# A heavy-chain and light-chain Fv against a SnoaL-like domain

The target is a SnoaL-like domain-containing protein from Alphaproteobacteria, possibly one domain of a longer chain. SnoaL-like domains are small folds in which helices pack against a curved sheet. Structures and binding effects alike are read from a structure prediction model's assessment of the interface; nothing here is measured.

Target sequence: MDNAERMAIARACVDTSNDHDVDRIATMLAPDVAYRSSGVGAHDGAEAILAMNQVFFADYPDVCCDPENSRSIPDDEVEFDFTITLAGASHRGVERVFVGDNGRITRVEVER

The binder is an antibody Fv, numbered sequentially along each chain.

Starting design: VH: QVQLKQSDAELVKPGASVKISCKASGYTFTYGYMHWVKQKPEQGLDWIGYINPLNGKAKYNEKFKDKVTLTADKSSSTASMHLNSLTSEDSAVYFCKRIRVPNIYWGQGTTLTVSS VL: DILMTQSHKFMSTSVGDRVSITCKASQDILPFLAWYQQKPGRSPKVLIYSASTRVTGVPDRFTGSGSGTDFTLTISNVQSEDLTDYFCQQLLSPPQTFGVGTKLELK

A model of the two together, with the target as the first chain:
């Protein structure tokens, strides 16, 4: 898989998350996906990540993540800066999305 | 094991309203969304929308926005679809479905016949 | 809305053959497509999701391929129980539209 395809898949995941659509997100994740975030901690497996996301979107119905400066990193990762709006306040961070050869997301790392 | 059990077939007159229910078992009802799909033999499958059972919020295909209201009852683990102002165009089989990767589960279908 | 086109409503085949059913999206849907099998009077059964990922319990003779706009479900060594209807669905964006279906029939 080339870098342009990986970046397109990572962007589709962000767009789907901004729709707050956990079921479409589920079709983008590897079953054993790992999620690591300085804000919400560690979650292993697609089911745990989706449960966390569903609660998060219910708690923050206006949450929106705006990605910037997307870049391809060695070892098949996509990295981008983001601004996230939570309850009217803006926060900045960096996210890394790891896309496997079959186009499914295998790992997400979030730093704020 | 995941099961989606739908209510029985309905025969109704034009202009009436109907409620089709989908009772879920074998998983935590509030995790994931409940989707609804319409199937007519000659027109194939139409995605109607979904409901988030955790907060009761629904998203609709614009085609069905004025026809359909989706609800979810956490205490009975039951999602329901309400169709109003029925016409012969609403005669179809209606399915509930849920996604739980790696699988997609469907209810058995509820046949709605609108006949004068 | 994203239009999903299955160009053949009917395809004739024989037991033991290899057949390919196609689905075309009106815009790029990446790999976010599912394939379903539906027998008469039954609900659909998912075979493949994310274009190429076979659901557990689906026989190896079912193979999904494609990305972008052009997708294929290939059935190798067709069995008599495979002579039924097949649908694609895009899962990228609502409304999550379906193809009209392709019926496999005995030649």
């Amino acid at each position: 898989m080339d870098n342009a395809e990986r970046m397109a898949i990572a962007r589709a995941c962000v767009d789907t998350s901004n729709d707050h659509d956990v079921d479409r997100i589920a079709t983008m994740l590897a079953p054993d996906v790992a999620y690591r975030s300085s804000g919400v901690g560690a979650h292993d497996g697609a089911e745990a990540i989706l449960a966390m996301n569903q609660v998060f979107f219910a708690d923050y119905p206006d949450v929106c993540c705006d990605p910037e400066n997307s870049r391809s990193i060695p070892d098949d990762e996509v990295e981008f800066d983001f601004t996230i709006t939570l309850a009217g306040a803006s926060h900045r961070g960096v996210e890394r999305v790891f896309v496997g050869d079959n186009g499914r997301i295998t790992r997400v790392e979030v730093e704020r | 094991q995941v099961q989606l059990k739908q209510s029985d077939a309905e025969l109704v007159k034009p202009g009436a309203s109907v409620k089709i229910s989908c009772k879920a078992s074998g998983y935590t009802f509030t995790y994931g969304y409940m989707h609804w799909v319409k199937q007519k033999p000659e027109q194939g499958l139409d995605w109607i929308g979904y409901i988030n059972p955790l907060n009761g919020k629904a998203k609709y295909n614009e085609k069905f926005k004025d026809k359909v209201t989706l609800t979810a009852d956490k205490s009975s683990s039951t999602a329901s679809m309400h169709l109003n102002s029925l016409t012969s165009e609403d005669s179809a089989v209606y399915f509930c479905k849920r996604i739980r990767v790696p699988n997609i589960y469907w209810g058995q279908g509820t046949t709605l016949t609108v006949s004068s | 809305d994203i239009l999903m086109t299955q160009s053949h409503k009917f395809m004739s085949t024989s037991v033991g053959d290899r057949v390919s059913i196609t689905c075309k999206a009106s815009q790029d849907i990446l790999p976010f497509l599912a394939w379903y099998q539906q027998k008469p009077g039954r609900s659909p059964k998912v075979l493949i999701y994310s274009a190429s990922t076979r659901v557990t319990g689906v026989p190896d003779r079912f193979t999904g391929s494609g990305s972008g706009t052009d997708f294929t479900l290939t059935i190798s060594n067709v069995q008599s129980e495979d002579l039924t209807d097949y649908f694609c669905q895009q899962l990228l964006s609502p409304p999550q539209t379906f193809g009209v279906g392709t019926k496999l029939e005995l030649k």

The site is largely helical. One stretch runs through Glu5, Ala8, Ile9 and Ala12, a second from Val22 to Met28, and a third from Ala46 to Ala58. Loop residues His20, Asp21 and Pro31 and strand residue Arg104 complete it. Small and greasy side chains therefore sit beside acids (Asp21, Asp23, Glu47) and arginines (Arg24, Arg104). In the starting model, the heavy chain covers the acids and the third helix, while the light chain covers the first helix and the region around Arg24 to Met28.

Each variant below is compared with the reference, the best design so far.

## Light-chain L92F

Light-chain Leu92, in CDR-L3, makes a hydrogen bond to target Arg24 through its backbone. The mutation swaps a branched aliphatic side chain for an aromatic ring.

By the prediction, L92F appears to compromise binding, and the reference stays as it is. The model does not settle on a reliable placement for Phe92, so its contacts cannot be read. The larger, flat ring may simply fit poorly where leucine sat.

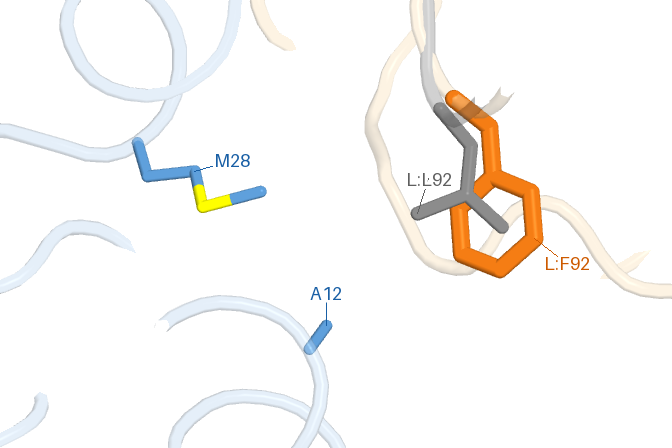
Light-chain L92F, shown with target residues Ala12 and Met28. In every panel, a dashed line is a polar contact in that particular model; the text goes by what most predictions agree on, which may be fewer bonds.

## Heavy-chain L54N

Heavy-chain Leu54, in CDR-H2, lies against Gln54, Val55 and Ala58 on the target's third helix. The mutation keeps a side chain of similar size but makes it polar.

The L54N variant shows strongly reduced predicted binding to the target, so the reference is unchanged. Asn54 has no dependable modelled position. A likely reason is that a polar amide is a poor substitute for leucine against Val55 and Ala58.

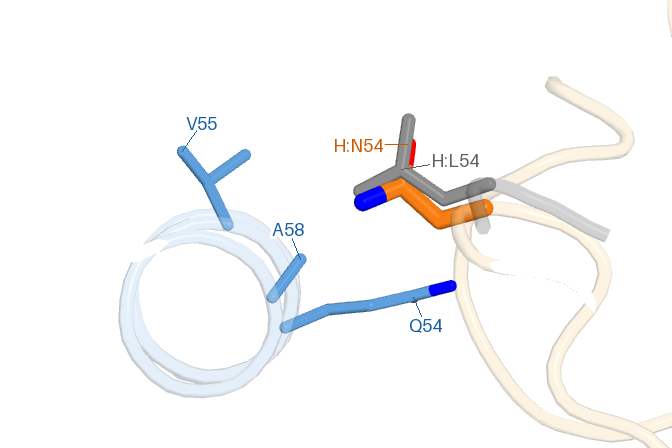
Heavy-chain L54N, laid onto the earlier design's pose, with target residues Gln54, Val55 and Ala58.

## Heavy-chain P102D

Heavy-chain Pro102, near the end of CDR-H3, has no lasting contact with the target. The mutation replaces a rigid, uncharged residue with an acidic one.

Next to the reference, the P102D variant is predicted to bind the target far better, and it becomes the new reference. Asp102 now rests against target Pro31, as does heavy-chain Val101. The heavy-chain Tyr33 side chain gains a hydrogen bond to the backbone of Val22. Against this, Tyr33 loses its packing on Gln54, Leu54 its packing on Val55, and Ile99 its packing on Asp23. These mixed changes do not explain so large a predicted gain.

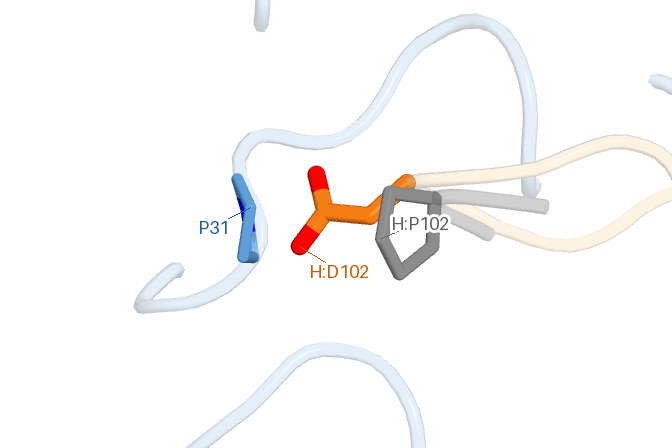
Heavy-chain P102D, shown with target residue Pro31.

## Heavy-chain Y33F

Heavy-chain Tyr33, in CDR-H1, packs on Asp21, Val22 and Asp23. Its side chain hydrogen-bonds to the backbone of His20 and Val22, and its own backbone bonds to Asp23. The mutation removes only the hydroxyl.

With Y33F, the overall complex seems more tightly bound in the model, and this variant becomes the reference. Phe33 keeps all the packing and the backbone bond to Asp23, but gives up the side-chain hydrogen bonds. Elsewhere, heavy-chain Ile99 again packs on Asp23, while heavy-chain Tyr50 loses a hydrogen bond to Asp21. The aromatic ring probably matters more here than the hydroxyl, which may cost more to bury than it returns.

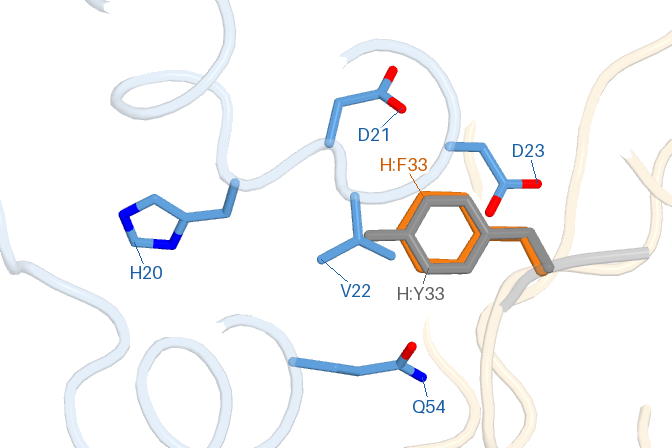
Heavy-chain Y33F, shown with target residues His20, Asp21, Val22, Asp23 and Gln54.

## Heavy-chain F33N

The same position is now changed again, starting from Phe33, whose ring covers Asp21, Val22 and Asp23 and whose backbone bonds to Asp23. The mutation puts a small polar amide in place of the ring.

By the prediction, F33N appears to compromise binding severely, and Phe33 stays in the reference. Asn33 keeps the backbone bond and adds side-chain hydrogen bonds to Asp23 and Gln54, but it packs on Asp23 alone. Heavy-chain Gly32 also loses its backbone bond to Gln54. The new polar contacts apparently do not repay the loss of the aromatic surface.

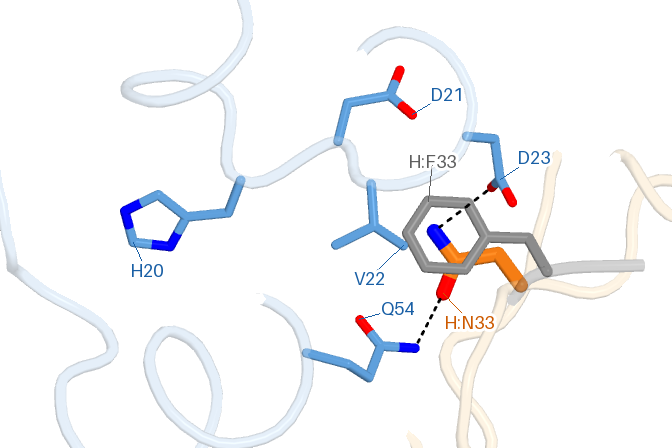
Heavy-chain F33N, shown with target residues His20, Asp21, Val22, Asp23 and Gln54.

## Light-chain L91F

Light-chain Leu91, in CDR-L3, packs on target Thr27. The mutation exchanges it for a larger aromatic residue.

The L91F variant shows reduced predicted binding to the target, and the reference is kept. Phe91 still packs on Thr27, so the direct contact survives. The losses lie elsewhere: heavy-chain Tyr50 no longer packs on Asp21, light-chain Leu30 no longer packs on Ala8, and light-chain Ser67 loses a hydrogen bond to Glu5. One possible reading is that the extra bulk disturbs the neighbouring fit.

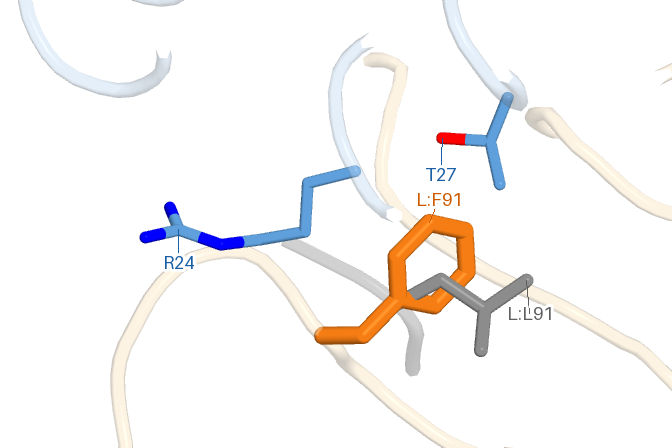
Light-chain L91F, shown with target residues Arg24 and Thr27.

## Heavy-chain I99E

Heavy-chain Ile99, in CDR-H3, packs on target Asp23. The mutation turns a greasy side chain into a negatively charged one.

Next to the reference, the I99E variant is predicted to bind the target far worse, so Ile99 is retained. The model gives Glu99 no trustworthy placement. Bringing a second negative charge up to Asp23 is a plausible cause, since like charges repel.

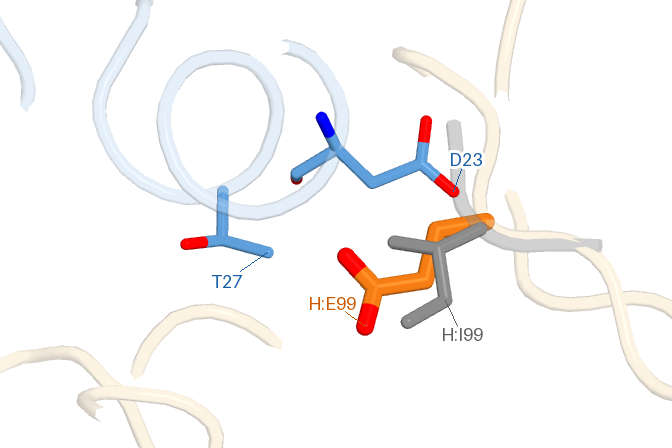
Heavy-chain I99E, laid onto the earlier design's pose, with target residues Asp23 and Thr27.

## Light-chain L30D

Light-chain Leu30, in CDR-L1, packs on Ala8 and Ile9 of the target's first helix. The mutation introduces an acid at this greasy contact.

With L30D, the overall complex seems more loosely bound in the model, and the reference does not move. Asp30 holds no lasting contact with the target. Light-chain Phe32 and Tyr49 gain packing on Arg24 and Thr27 respectively. However, heavy-chain Tyr50 loses its packing on Asp21, light-chain Pro31 its packing on Ile9, and light-chain Ser67 its hydrogen bond to Glu5. A charged group is likely a poor match for alanine and isoleucine.

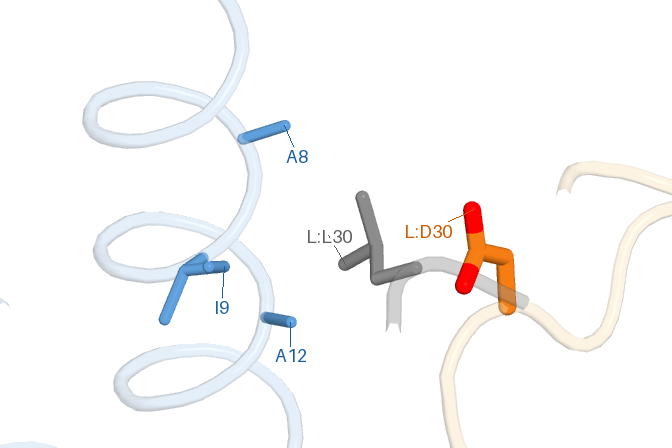
Light-chain L30D, shown with target residues Ala8, Ile9 and Ala12.

## Heavy-chain V101I

Heavy-chain Val101, in CDR-H3, packs on Ala26, Pro31 and Ala46 of the target, and its backbone hydrogen-bonds to Arg104. The mutation adds a single carbon to the side chain.

By the prediction, V101I appears to compromise binding severely, and Val101 remains in the reference. Ile101 cannot be placed with confidence, so any new contacts are unknown. Because the side chain stays greasy and grows only slightly, limited room is the likeliest explanation.

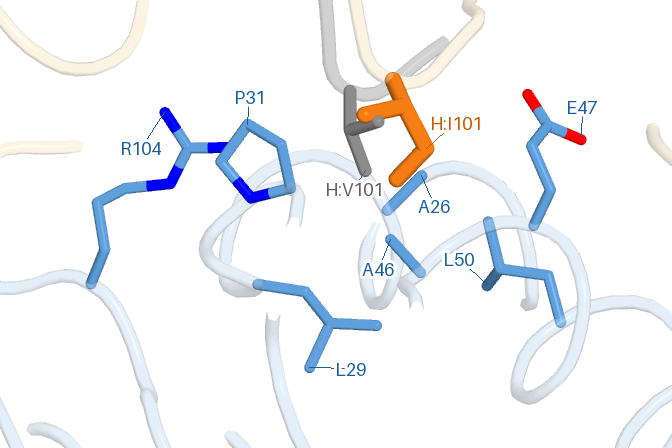
Heavy-chain V101I, shown with target residues Ala26, Leu29, Pro31, Ala46, Glu47, Leu50 and Arg104.

## Heavy-chain R100G

Heavy-chain Arg100, in CDR-H3, forms a salt bridge with target Glu47. The mutation removes the side chain altogether.

The R100G variant shows strongly reduced predicted binding to the target, and the reference keeps its arginine. Gly100 makes no lasting contact. Heavy-chain Tyr50 picks up a hydrogen bond to Asp21, but Gly32 loses its backbone bond to Gln54, Ile99 its packing on Asp23, and Val101 its packing on Ala26. Leaving Glu47 without its positive partner probably accounts for much of the drop.

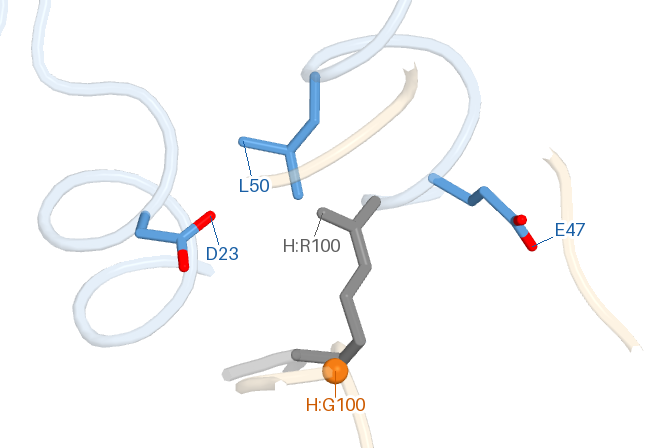
Heavy-chain R100G, shown with target residues Asp23, Glu47 and Leu50.

## Light-chain S50D

Light-chain Ser50, in CDR-L2, uses its side chain to hydrogen-bond to the backbone of Thr27, and it also packs on Arg104. The mutation replaces a small hydroxyl with a carboxylate.

Next to the reference, the S50D variant is predicted to bind the target far worse, so Ser50 stays. Asp50 has no reliable modelled position. An acid near Arg104 might have been expected to help, and the contacts do not show why it does not.

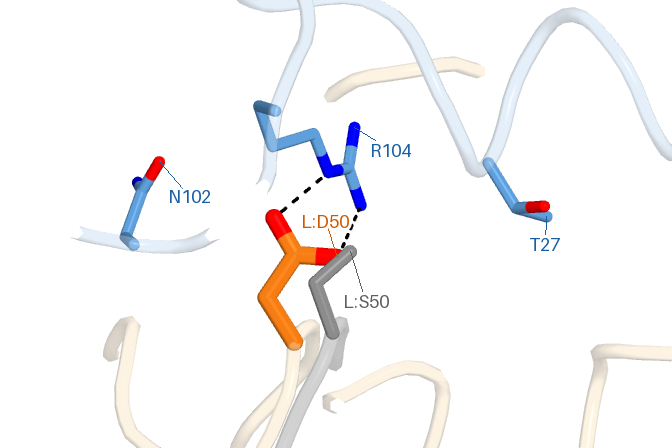
Light-chain S50D, shown with target residues Thr27, Asn102 and Arg104.

## Heavy-chain Y31R

Heavy-chain Tyr31, in CDR-H1, packs on Ala51 of the third helix. The mutation trades an aromatic ring for a long, positively charged side chain.

With Y31R, the overall complex seems more tightly bound in the model, and this variant becomes the reference. Arg31 still packs on Ala51, and heavy-chain Leu54 regains its packing on Val55. These contacts hardly differ from the earlier ones, and they leave the predicted gain largely unexplained.

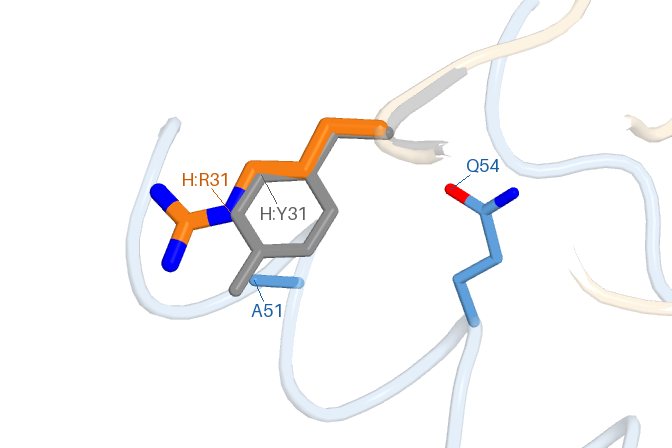
Heavy-chain Y31R, shown with target residues Ala51 and Gln54.

## Light-chain L92E

Light-chain Leu92 still bonds to Arg24 through its backbone. This time the mutation places an acid there.

By the prediction, L92E appears to compromise binding severely, and the reference stands. Glu92 has no dependable placement. Any attraction to Arg24 evidently does not rescue the modelled interface; like the phenylalanine tried earlier, glutamate seems unable to replace leucine.

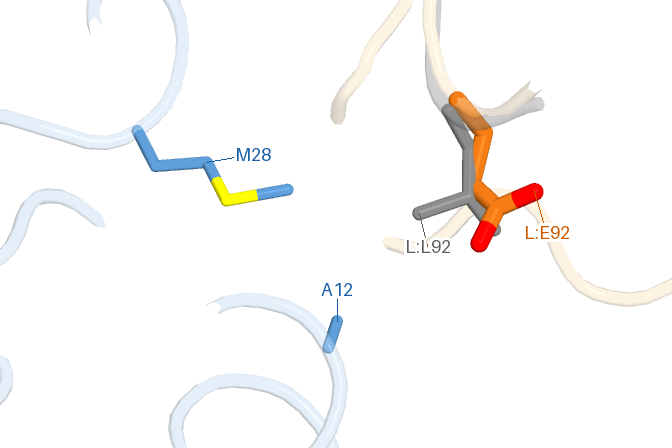
Light-chain L92E, laid onto the earlier design's pose, with target residues Ala12 and Met28.

## Light-chain F32W

Light-chain Phe32, in CDR-L1, packs on Ile9 and Met28 of the target. The mutation keeps the aromatic character but enlarges the ring system.

The F32W variant shows strongly reduced predicted binding to the target, and Phe32 is kept. Trp32 packs on Ile9, Thr27 and Met28, one more residue than before, so the contacts themselves do not reveal the problem. Crowding by the larger side chain is a reasonable guess.

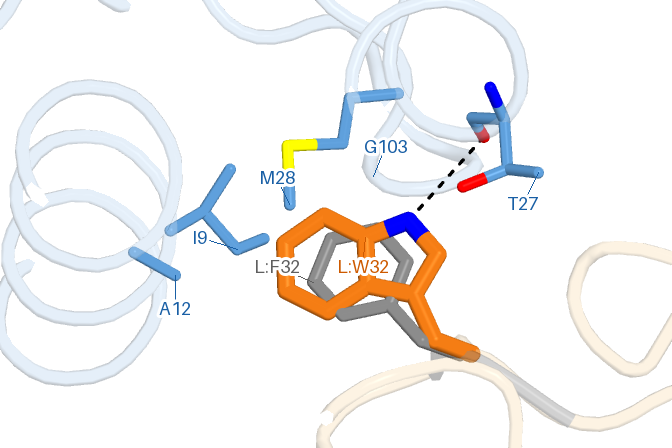
Light-chain F32W, shown with target residues Ile9, Ala12, Thr27, Met28 and Gly103.

## Light-chain S50D, on the Y31R background

The earlier serine-to-aspartate mutation returns, now with heavy-chain Arg31 present. Ser50 again hydrogen-bonds through its side chain to the backbone of Thr27.

Next to the reference, the S50D variant is again predicted to bind the target far worse, and Ser50 stays. Asp50 still cannot be placed reliably. The negative charge seems unwelcome on either background, though the contacts do not say why.

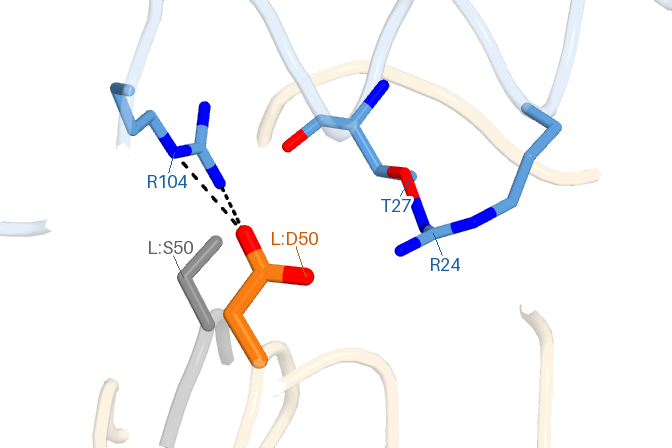
Light-chain S50D on the Y31R background, shown with target residues Arg24, Thr27 and Arg104.

## The final design

The overall best is the Y31R variant, which carries three heavy-chain mutations: P102D, Y33F and Y31R. It is predicted to bind far better than the starting design, with a confidently modelled interface.

Final design: VH: QVQLKQSDAELVKPGASVKISCKASGYTFTRGFMHWVKQKPEQGLDWIGYINPLNGKAKYNEKFKDKVTLTADKSSSTASMHLNSLTSEDSAVYFCKRIRVDNIYWGQGTTLTVSS VL: DILMTQSHKFMSTSVGDRVSITCKASQDILPFLAWYQQKPGRSPKVLIYSASTRVTGVPDRFTGSGSGTDFTLTISNVQSEDLTDYFCQQLLSPPQTFGVGTKLELK

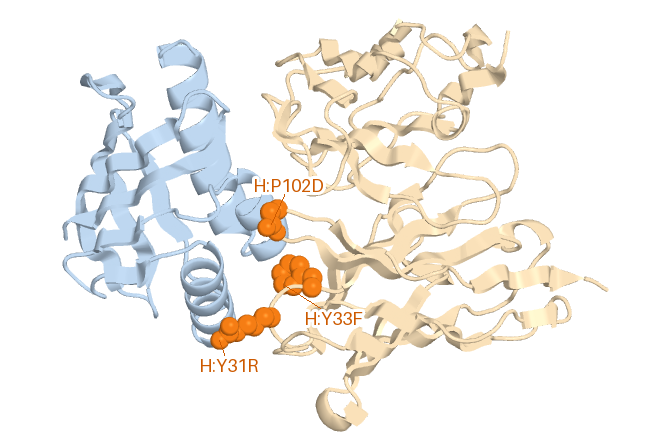
The whole final complex, with the target in pale blue, the binder in pale orange and the side chains that differ from the start as orange spheres.

## What this target wants from a binder

The predictions favor a heavy chain that combines greasy packing with one well-placed positive charge. Position 33 wants an aromatic ring over Asp21, Val22 and Asp23: phenylalanine is favored over tyrosine, and asparagine fares far worse despite its extra hydrogen bonds. Leu54 suits the third helix, where a polar replacement is disfavored. In CDR-H3, Arg100 pairs with Glu47, Ile99 should not become acidic beside Asp23, and Val101 appears to have little room to grow.

Two favorable choices are harder to generalize. Aspartate at heavy-chain 102 and arginine at heavy-chain 31 both improve the prediction, but their contacts do not explain why, and no other replacements are tried at either position.

On the light chain, the predictions favor leaving the tested residues alone. Leu30 matches the greasy surface of Ala8 and Ile9, where an acid does not. Phe32 is preferred to tryptophan, and Leu91 to phenylalanine, which suggests that added aromatic bulk is poorly tolerated. Leu92 outperforms both phenylalanine and glutamate, and Ser50 outperforms aspartate on two backgrounds. The arginines at 24 and 104 are therefore not, by themselves, a reason to add acids nearby.

The broader lesson is to match size and polarity to each spot, and not to count contacts alone: some variants keep or gain contacts and are still predicted to bind worse.